# A nanobody against a Bradyrhizobium YopT-type peptidase domain

The target was a peptidase C58 YopT-type domain-containing protein from Bradyrhizobium, and the sequence used may represent just one domain. The site comprised a surface of β-strands and a flanking acidic loop near the N-terminus. The binder was a 122-residue nanobody. All structures and binding effects described here were computed, and none was measured in a laboratory.

Target sequence: MEEAGLEPAGEEKRFAFGKSSNVKSMVNEINEDGSNHLLSLYFAEGGAHTVATSASNGTTTLFDPNYGEFTVRSDPDQMASLLQSLANRYRNPNGQHLSTITTQRMQ

Starting nanobody: EVQLQASGGGLVQAGGSLRLSCAASGSSGMVYIMAWYRQSPGKERELVAKSFFKRTKYADSVKGRFTISNDAAKNTVDLQMNSLKPEDTAVYYCNARVFKPRGYSSVNSDVWGQGTQVTVSS

Computed backbone of the complex, before any changes:
């Protein structure tokens, strides 16, 4: 019987959002089938905001308490595009520039 | 600080239903898990159900009878309890886990609501 990922597991990992190799590494982790994560978005101006992700059956769903749910194929380009779209929403009109994302695996 | 307010307990005959509700309020951090625990006199508090986003976990003794659901817009989690049995009699507690991002040393904390009595008569 498979359990949902409901407990934090391991240490938070840190990714620079402005570096493509970091983004690729992060999205590959988020897209791992069966995985669940908390993602904390850190802004250059200060402050942070946390979203949740769940990957299953070839799709990854992201839940942002501010903007709702988004589902894409568990594909690096689509996931990176979704994250860029979220970054844009925080940049315009709020003026917040996403600089670092951390991930916390839920198991 | 996050605060939890639970409601919906009471007395019901065996086979009946009750719906518990827990509302989270306050600011600071993300409530990422909402859960219901219960405690009978002389026993340890036990997990009844918990949810993370779209994922749920239930105690074996309540599977198929209880359903946990959340409403992100209302910041609430409900526990629908059907086919109640006398052994479900307990004080039910709402619990939230709150994640506060802090760079390299983020904080996880538990918040507990007031208990609500559920009594199931034969």
């Amino acid at each position: 019987m498979e359990e949902a990922g409901l407990e934090p597991a391991g240490e938070e990992k840190r990714f620079a959002f402005g570096k493509s190799s970091n983004v690729k590494s992060m999205v590959n982790e988020i897209n791992e089938d069966g995985s669940n994560h908390l993602l904390s978005l850190y802004f250059a101006e200060g402050g942070a905001h946390t979203v949740a992700t769940s990957a299953s059956n070839g799709t990854t769903t992201l839940f942002d308490p501010n903007y709702g749910e988004f589902t894409v194929r568990s594909d690096p380009d689509q996931m990176a595009s979704l994250l860029q779209s979220l970054a844009n929403r925080y940049r315009n009109p709020n003026g917040q520039h996403l600089s670092t994302i951390t991930t916390q695996r839920m198991q | 600080e996050v605060q939890l307010q639970a409601s919906g307990g009471g007395l019901v005959q065996a086979g009946g239903s009750l719906r518990l509700s827990c509302a989270a309020s306050g600011s600071s951090g993300m409530v990422y898990i909402m859960a219901w625990y219960r405690q009978s006199p002389g026993k340890e508090r036990e997990l009844v159900a918990k949810s993370f986003f779209k994922r749920t976990k239930y105690a074996d003794s309540v599977k198929g009878r209880f359903t946990i659901s959340n409403d992100a817009a209302k910041n609430t989690v409900d526990l629908q309890m059907n086919s109640l049995k006398p052994e479900d009699t307990a004080v039910y507690y709402c619990n939230a886990r709150v994640f506060k991002p802090r760079g390299y040393s983020s904080v996880n904390s538990d918040v507990w609501g007031q208990g609500t009595q559920v009594t199931v008569s034969s």

Numbering runs sequentially along each chain and follows no antibody scheme. Mutations always belong to the nanobody. Each mutant was built from and compared with the current lead, initially the starting sequence.

## CDR2 and the strand surface

The first mutant combined Phe52Arg and Arg55His in CDR2, and predicted affinity fell sharply. Phe52 had rested against the target's Leu6, Asn36, Leu38, Ala52 and Met106, while Arg55 had hydrogen-bonded to Asn36. The mutant could not be placed reliably on the target. A charge probably suited this largely nonpolar patch poorly, although neither mutation was tested alone.

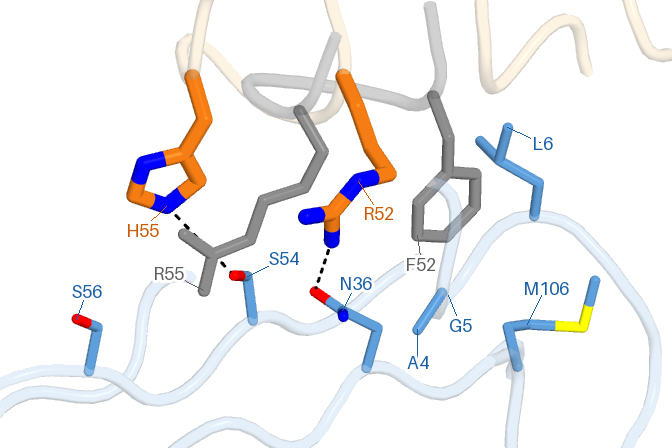
Phe52Arg and Arg55His near target Leu6, Asn36 and Met106, with old side chains gray, new ones orange and target residues blue. The close-ups each come from a single predicted structure, whose polar contacts are dashed; only those that persist from model to model count as bonds in the text.

Phe52Tyr, Phe53Gly and Arg55Thr, together with Ser106Ala in CDR3, also gave a large decrease in predicted affinity. Phe53 had covered the target's Ser54, Thr61, Phe63 and Glu69, and Ser106 had hydrogen-bonded to its Glu12. Glycine removed a ring and alanine a hydroxyl, but without a dependable model of the complex their effects remained uncertain.

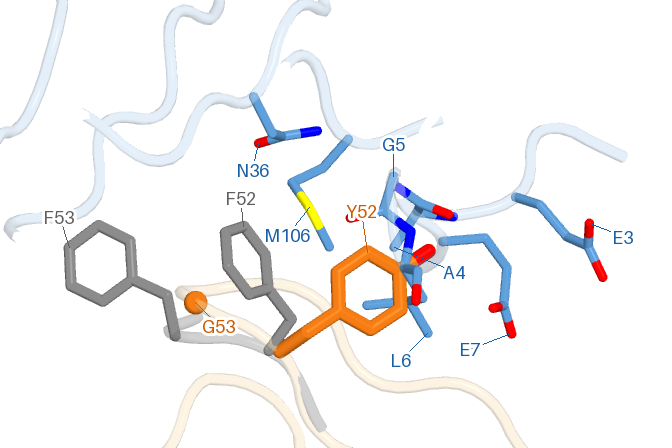
Phe52Tyr and Phe53Gly, with the mutant laid onto the earlier pose, and target Leu6, Asn36 and Met106.

## Position 99 and its surroundings

With Ile33Leu in CDR1 and Phe99Arg in CDR3, predicted affinity rose sharply, and this mutant became the current lead. Phe99 had lain against the target's Leu38 and Thr50. Arginine kept the Leu38 contact while adding a salt bridge to Glu12 and a hydrogen bond to Gln104. Leu33 only grazed the target's Leu6, where isoleucine had sat snugly. The new polar contacts seemed the likelier cause, though the pair was not separated.

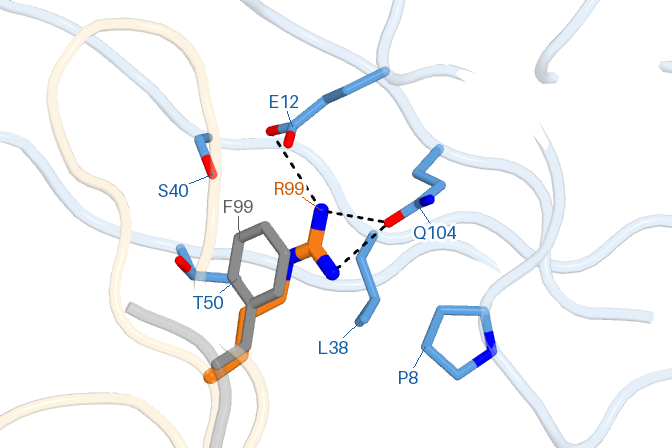
Phe99Arg with target Glu12, Leu38, Thr50 and Gln104.

Arg99Tyr alone caused a steep fall in predicted affinity. Tyrosine still touched the target's Leu38 and Gln104, but offered Glu12 a neutral hydrogen bond in place of the salt bridge. The nanobody's Tyr104 also lost its contact with target Arg14 and its backbone bond to Tyr42. The position apparently favored a positive charge over an aromatic ring.

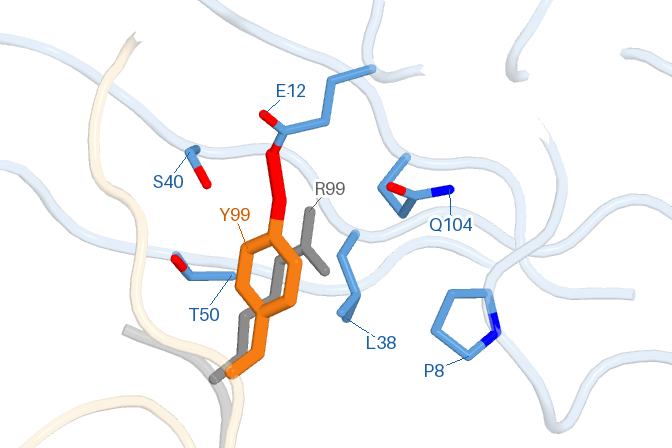
Arg99Tyr with target Glu12, Leu38 and Gln104.

The combination of Lys50Leu, Phe52Val, Phe53Leu and Arg99Trp was expected to hurt binding severely. No trustworthy binding arrangement emerged. The mutations removed the charges through which Lys50 and Arg99 had paired with the target's Glu7 and Glu12, and shrank both phenylalanines in CDR2, so several explanations were possible.

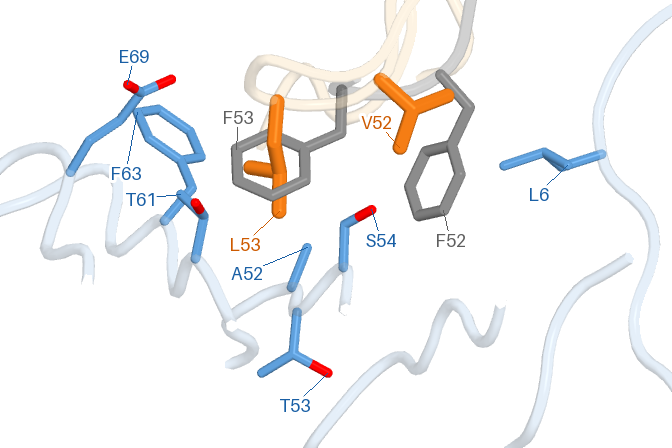
Phe53Leu and Phe52Val with target Leu6, Ala52, Thr61 and Phe63.

## The CDR3 tip and the acidic loop

Gly103Leu with Tyr104Phe, at the CDR3 tip, lowered predicted affinity. Leu103 gained packing and a backbone hydrogen bond with the target's Tyr42. However, Phe104 retained only the contact with target Arg14, giving up those that tyrosine had made with Tyr42, Thr100 and Thr102. The nanobody's Ser106 also lost a bond to target Ser40. The losses seemed to outweigh the gain.

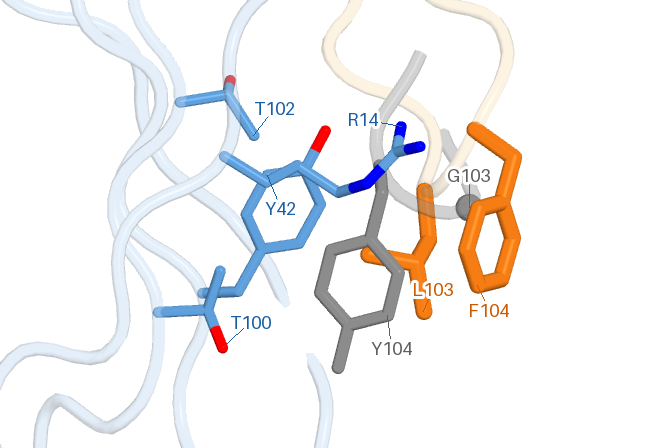
Tyr104Phe and Gly103Leu with target Arg14, Tyr42, Thr100 and Thr102.

Predicted affinity dropped steeply with Ser106Leu. Serine had hydrogen-bonded to the target's Glu12 through both backbone and side chain, and also to Ser40. Leucine replaced these bonds with packing against Ser40 and Ala48, while the nanobody's Pro101 lost contact with those same residues. The larger, nonpolar group may have displaced its neighbor.

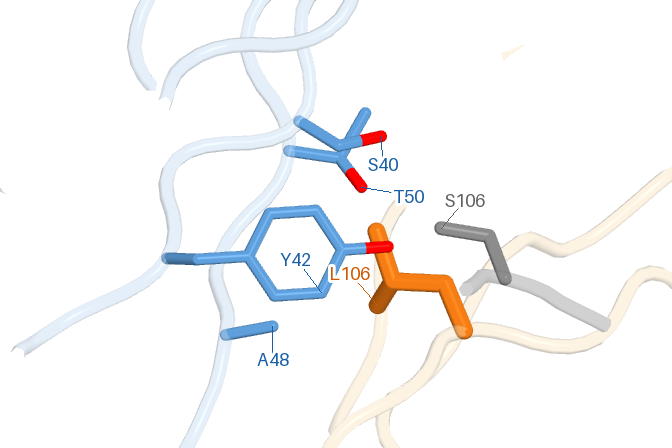
Ser106Leu, with the old binder laid onto the new pose, and target Ser40, Tyr42 and Ala48.

Pairing Lys50Tyr in CDR2 with Ser105Glu in CDR3 decreased predicted affinity. Tyr50 lay against the target's Ala4 and Leu6 but could not reproduce the lysine's salt bridge to Glu7. Glu105 lost the serine's backbone bond to target Tyr42. Both mutations also made the nanobody more negative, plausibly a disadvantage beside an acidic loop.

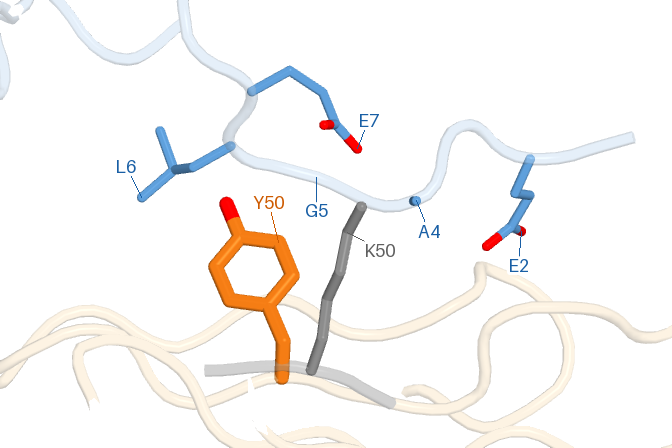
Lys50Tyr with target Ala4, Leu6 and Glu7.

The next mutant carried Leu33Ile, Arg55Asn, Arg102Ser and Ser106Ala, and its predicted affinity was much lower. Ile33 restored packing with the target's Leu6, and Asn55 hydrogen-bonded to Asn36. In CDR3, however, position 102 lost its backbone bond to target Tyr42, and position 106 its bonds to Glu12 and Ser40. These losses may have masked any benefit elsewhere.

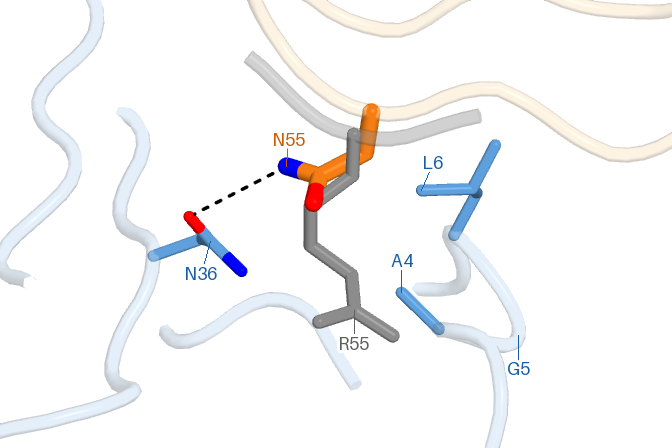
Arg55Asn with target Gly5, Leu6 and Asn36.

Ser106Gly by itself reduced predicted affinity, though less than leucine had. Glycine preserved the backbone bond to the target's Glu12 but lacked the hydroxyl that had reached Glu12 and Ser40. This suggested that the hydroxyl mattered, and that omitting it cost less than substituting a bulky group.

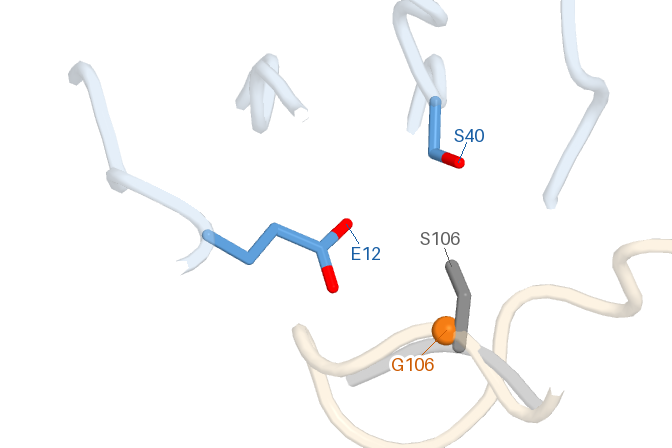
Ser106Gly with target Glu12 and Ser40.

## Aromatic and polar contacts of CDR2 and CDR3

A large decrease in predicted affinity followed Phe53Ala. The ring had spanned the target's Thr53, Ser54, Thr61, Phe63 and Glu69, whereas alanine made no lasting contact. The salt bridge from nanobody Lys50 to target Glu7 disappeared as well. A methyl group was apparently too small to cover this patch.

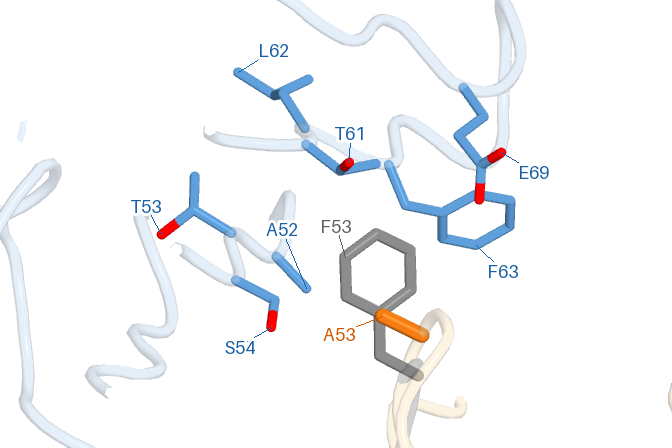
Phe53Ala with target Thr53, Ser54, Thr61, Phe63 and Glu69.

Tyr104Gly was expected to hurt binding, though less severely. Glycine kept neither the packing against the target's Arg14, Tyr42, Thr100 and Thr102 nor the backbone bond to Tyr42. No other contacts were lost, suggesting that the tyrosine contributed mainly locally.

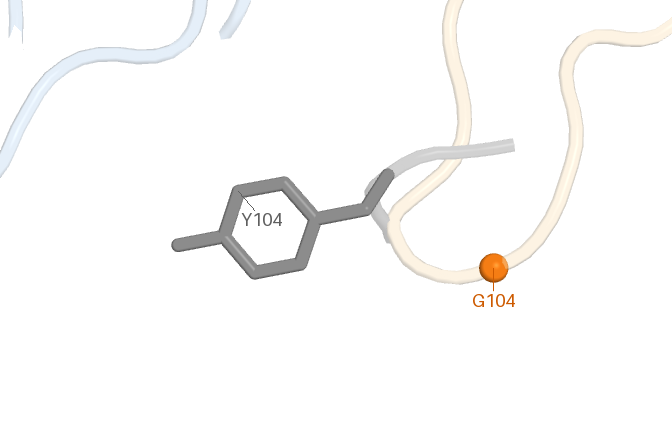
Tyr104Gly, with the old binder laid onto the new pose and no target residue close enough to be drawn.

When Ser106Asp was introduced, predicted affinity fell sharply. Aspartate kept the backbone bond to the target's Glu12 and hydrogen-bonded to Ser40 and Tyr42, but its carboxylate sat close to that of Glu12. Repulsion between these like charges probably outweighed the hydrogen bonds.

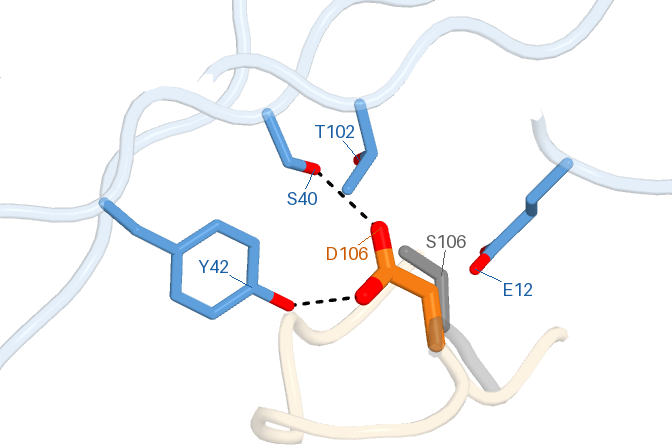
Ser106Asp with target Glu12, Ser40 and Tyr42.

Phe53Tyr, Tyr104Glu, Ser106Arg and Asn108Leu together produced a major loss of predicted affinity. Asn108 had only brushed the target's Pro8, but the other three positions had made substantial contacts. Arg106 might in principle have paired with target Glu12, but the mutant's placement was too uncertain to show this or to single out a cause.

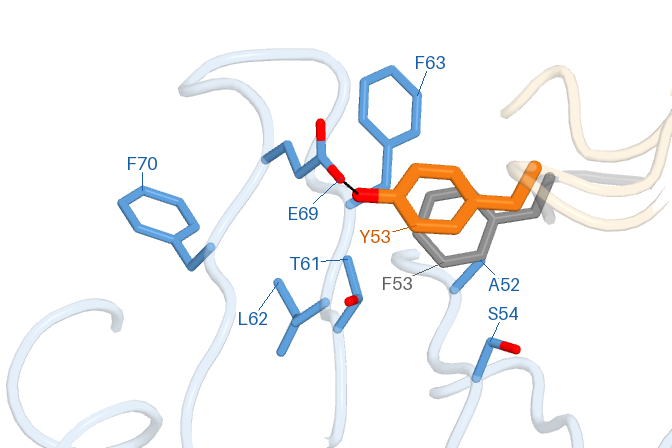
Phe53Tyr with target Ser54, Thr61, Phe63 and Glu69.

Predicted affinity increased with Arg55Asp, which was carried into the current lead. Arginine had been lying against the target's Gly5. The shorter aspartate touched Leu6 and hydrogen-bonded to Asn36, while the nanobody's Lys50 gained a bond to the Gly5 backbone. A closer local fit may have been responsible. Unlike Asp106, this carboxylate had no close contact with a like charge on the target.

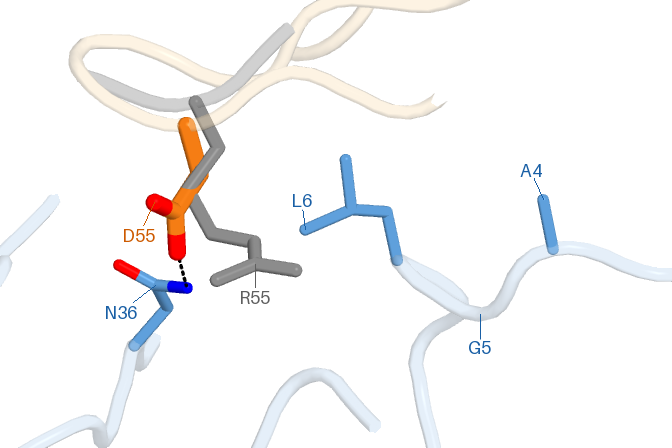
Arg55Asp with target Gly5, Leu6 and Asn36.

## CDR1 and the neighboring loops

Tyr32His in CDR1, combined with Arg99Tyr, greatly decreased predicted affinity. The smaller histidine kept contact with the target's Leu38 but lost Pro8 and Met106. Tyr99 hydrogen-bonded to target Glu12 and Ser40, again at the expense of the salt bridge. Because Arg99Tyr had already been costly alone, the histidine's share was unclear.

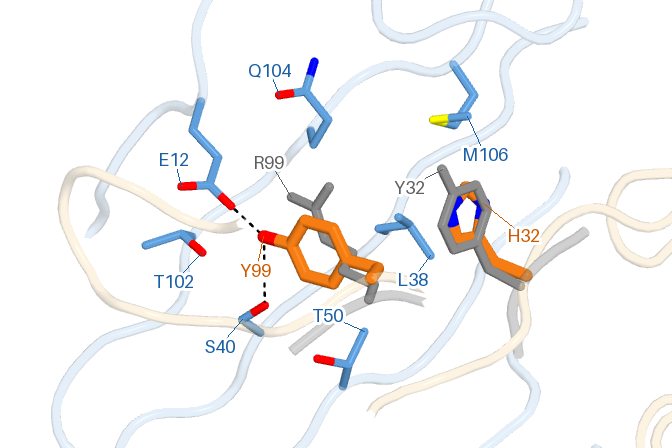
Arg99Tyr and Tyr32His with target Glu12, Leu38, Ser40 and Met106.

For the mutant bearing Leu33Met, Arg97Met, Pro101Ser and Tyr104Ala, predicted affinity fell a long way. Met33 maintained contact with the target's Leu6, but Met97 gave up the arginine's salt bridge to Glu7. Ser101 and Ala104 scarcely reached the surface around target Tyr42 that proline and tyrosine had covered, and Ser106 lost its bonds to Glu12. The effect was probably cumulative.

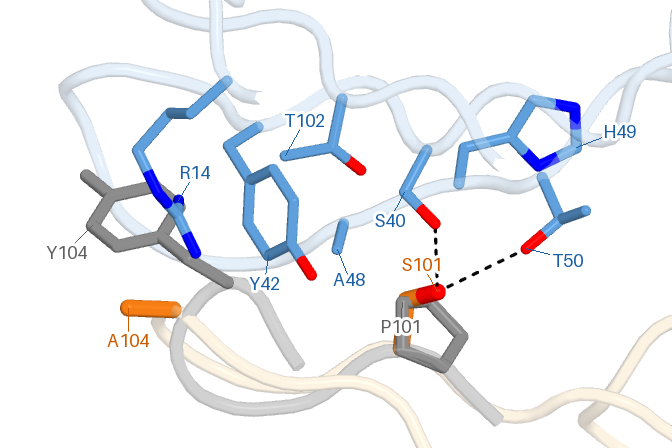
Tyr104Ala and Pro101Ser with target Arg14, Tyr42 and Ala48.

Met30Phe, Phe53Leu, Lys54Arg and Pro101His together raised predicted affinity, and all four were kept. In CDR1, Phe30 retained methionine's contacts with the target's Thr50, Val51, Phe63 and Pro65 and extended them to Leu38 and Ala52. Leu53 still covered target Ser54, Thr61 and Phe63, so a ring did not seem essential there.

Arg54 exchanged lysine's salt bridge to target Glu69 for hydrogen bonds with Ser54, Ser56, Thr59 and Thr61, an arrangement suited to the multiple donors of a guanidinium group. His101 added a bond to target Thr50, although Tyr104 lost some packing. No single mutation could be credited with the gain.

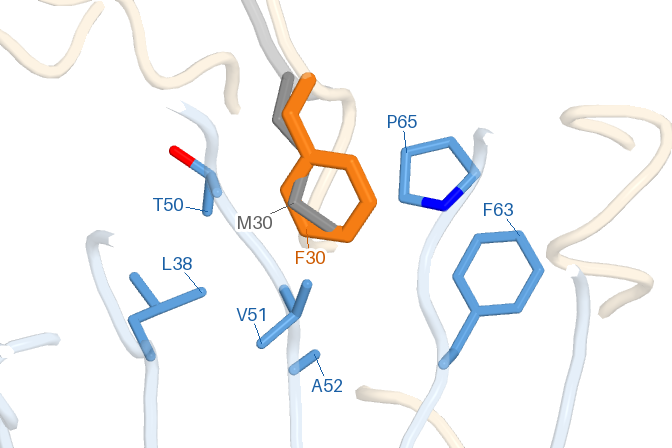
Met30Phe with target Leu38, Thr50, Val51, Ala52, Phe63 and Pro65.

## The resulting complex

This last mutant was the best design overall, with a confidently modelled interface and much higher predicted affinity than the starting nanobody. It carried Met30Phe, Ile33Leu, Phe53Leu, Lys54Arg, Arg55Asp, Phe99Arg and Pro101His.

Final nanobody: EVQLQASGGGLVQAGGSLRLSCAASGSSGFVYLMAWYRQSPGKERELVAKSFLRDTKYADSVKGRFTISNDAAKNTVDLQMNSLKPEDTAVYYCNARVRKHRGYSSVNSDVWGQGTQVTVSS

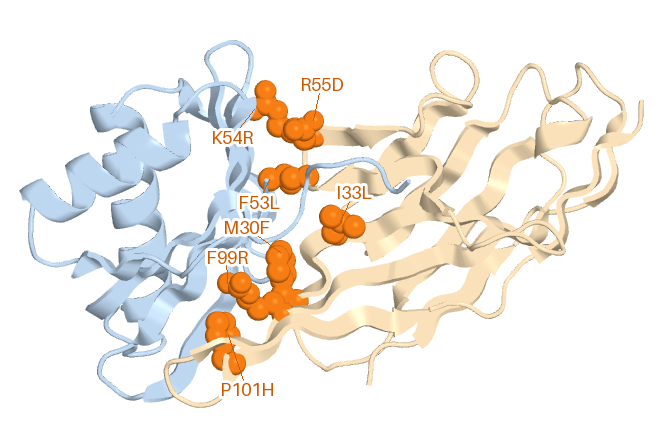
The whole final complex, with the target pale blue, the binder pale orange and side chains that differ from the start as orange spheres.

## What the target asks of a binder

The predictions favored substantial hydrophobic side chains over the strands. The nanobody's Phe30, Tyr32, Phe52 and Leu53 together covered the target's Leu38, Ala52, Phe63 and Met106. Position 53 accommodated phenylalanine or, in the final combination, leucine. Tyr104 was preferred to glycine beside target Tyr42.

Positive charges were favored opposite the target's glutamates: Lys50 and Arg97 at Glu7, and Arg99 at Glu12, with only the last tested by a single mutation. Polar contacts completed the interface. Position 106 favored a small hydroxyl beside target Glu12, Asp55 suited Asn36, and Arg54 fitted among the target's serines and threonines.

The predictions argued against trimming position 53 to alanine, exchanging Arg99 for an aromatic residue, or putting hydrophobic bulk or a negative charge at position 106.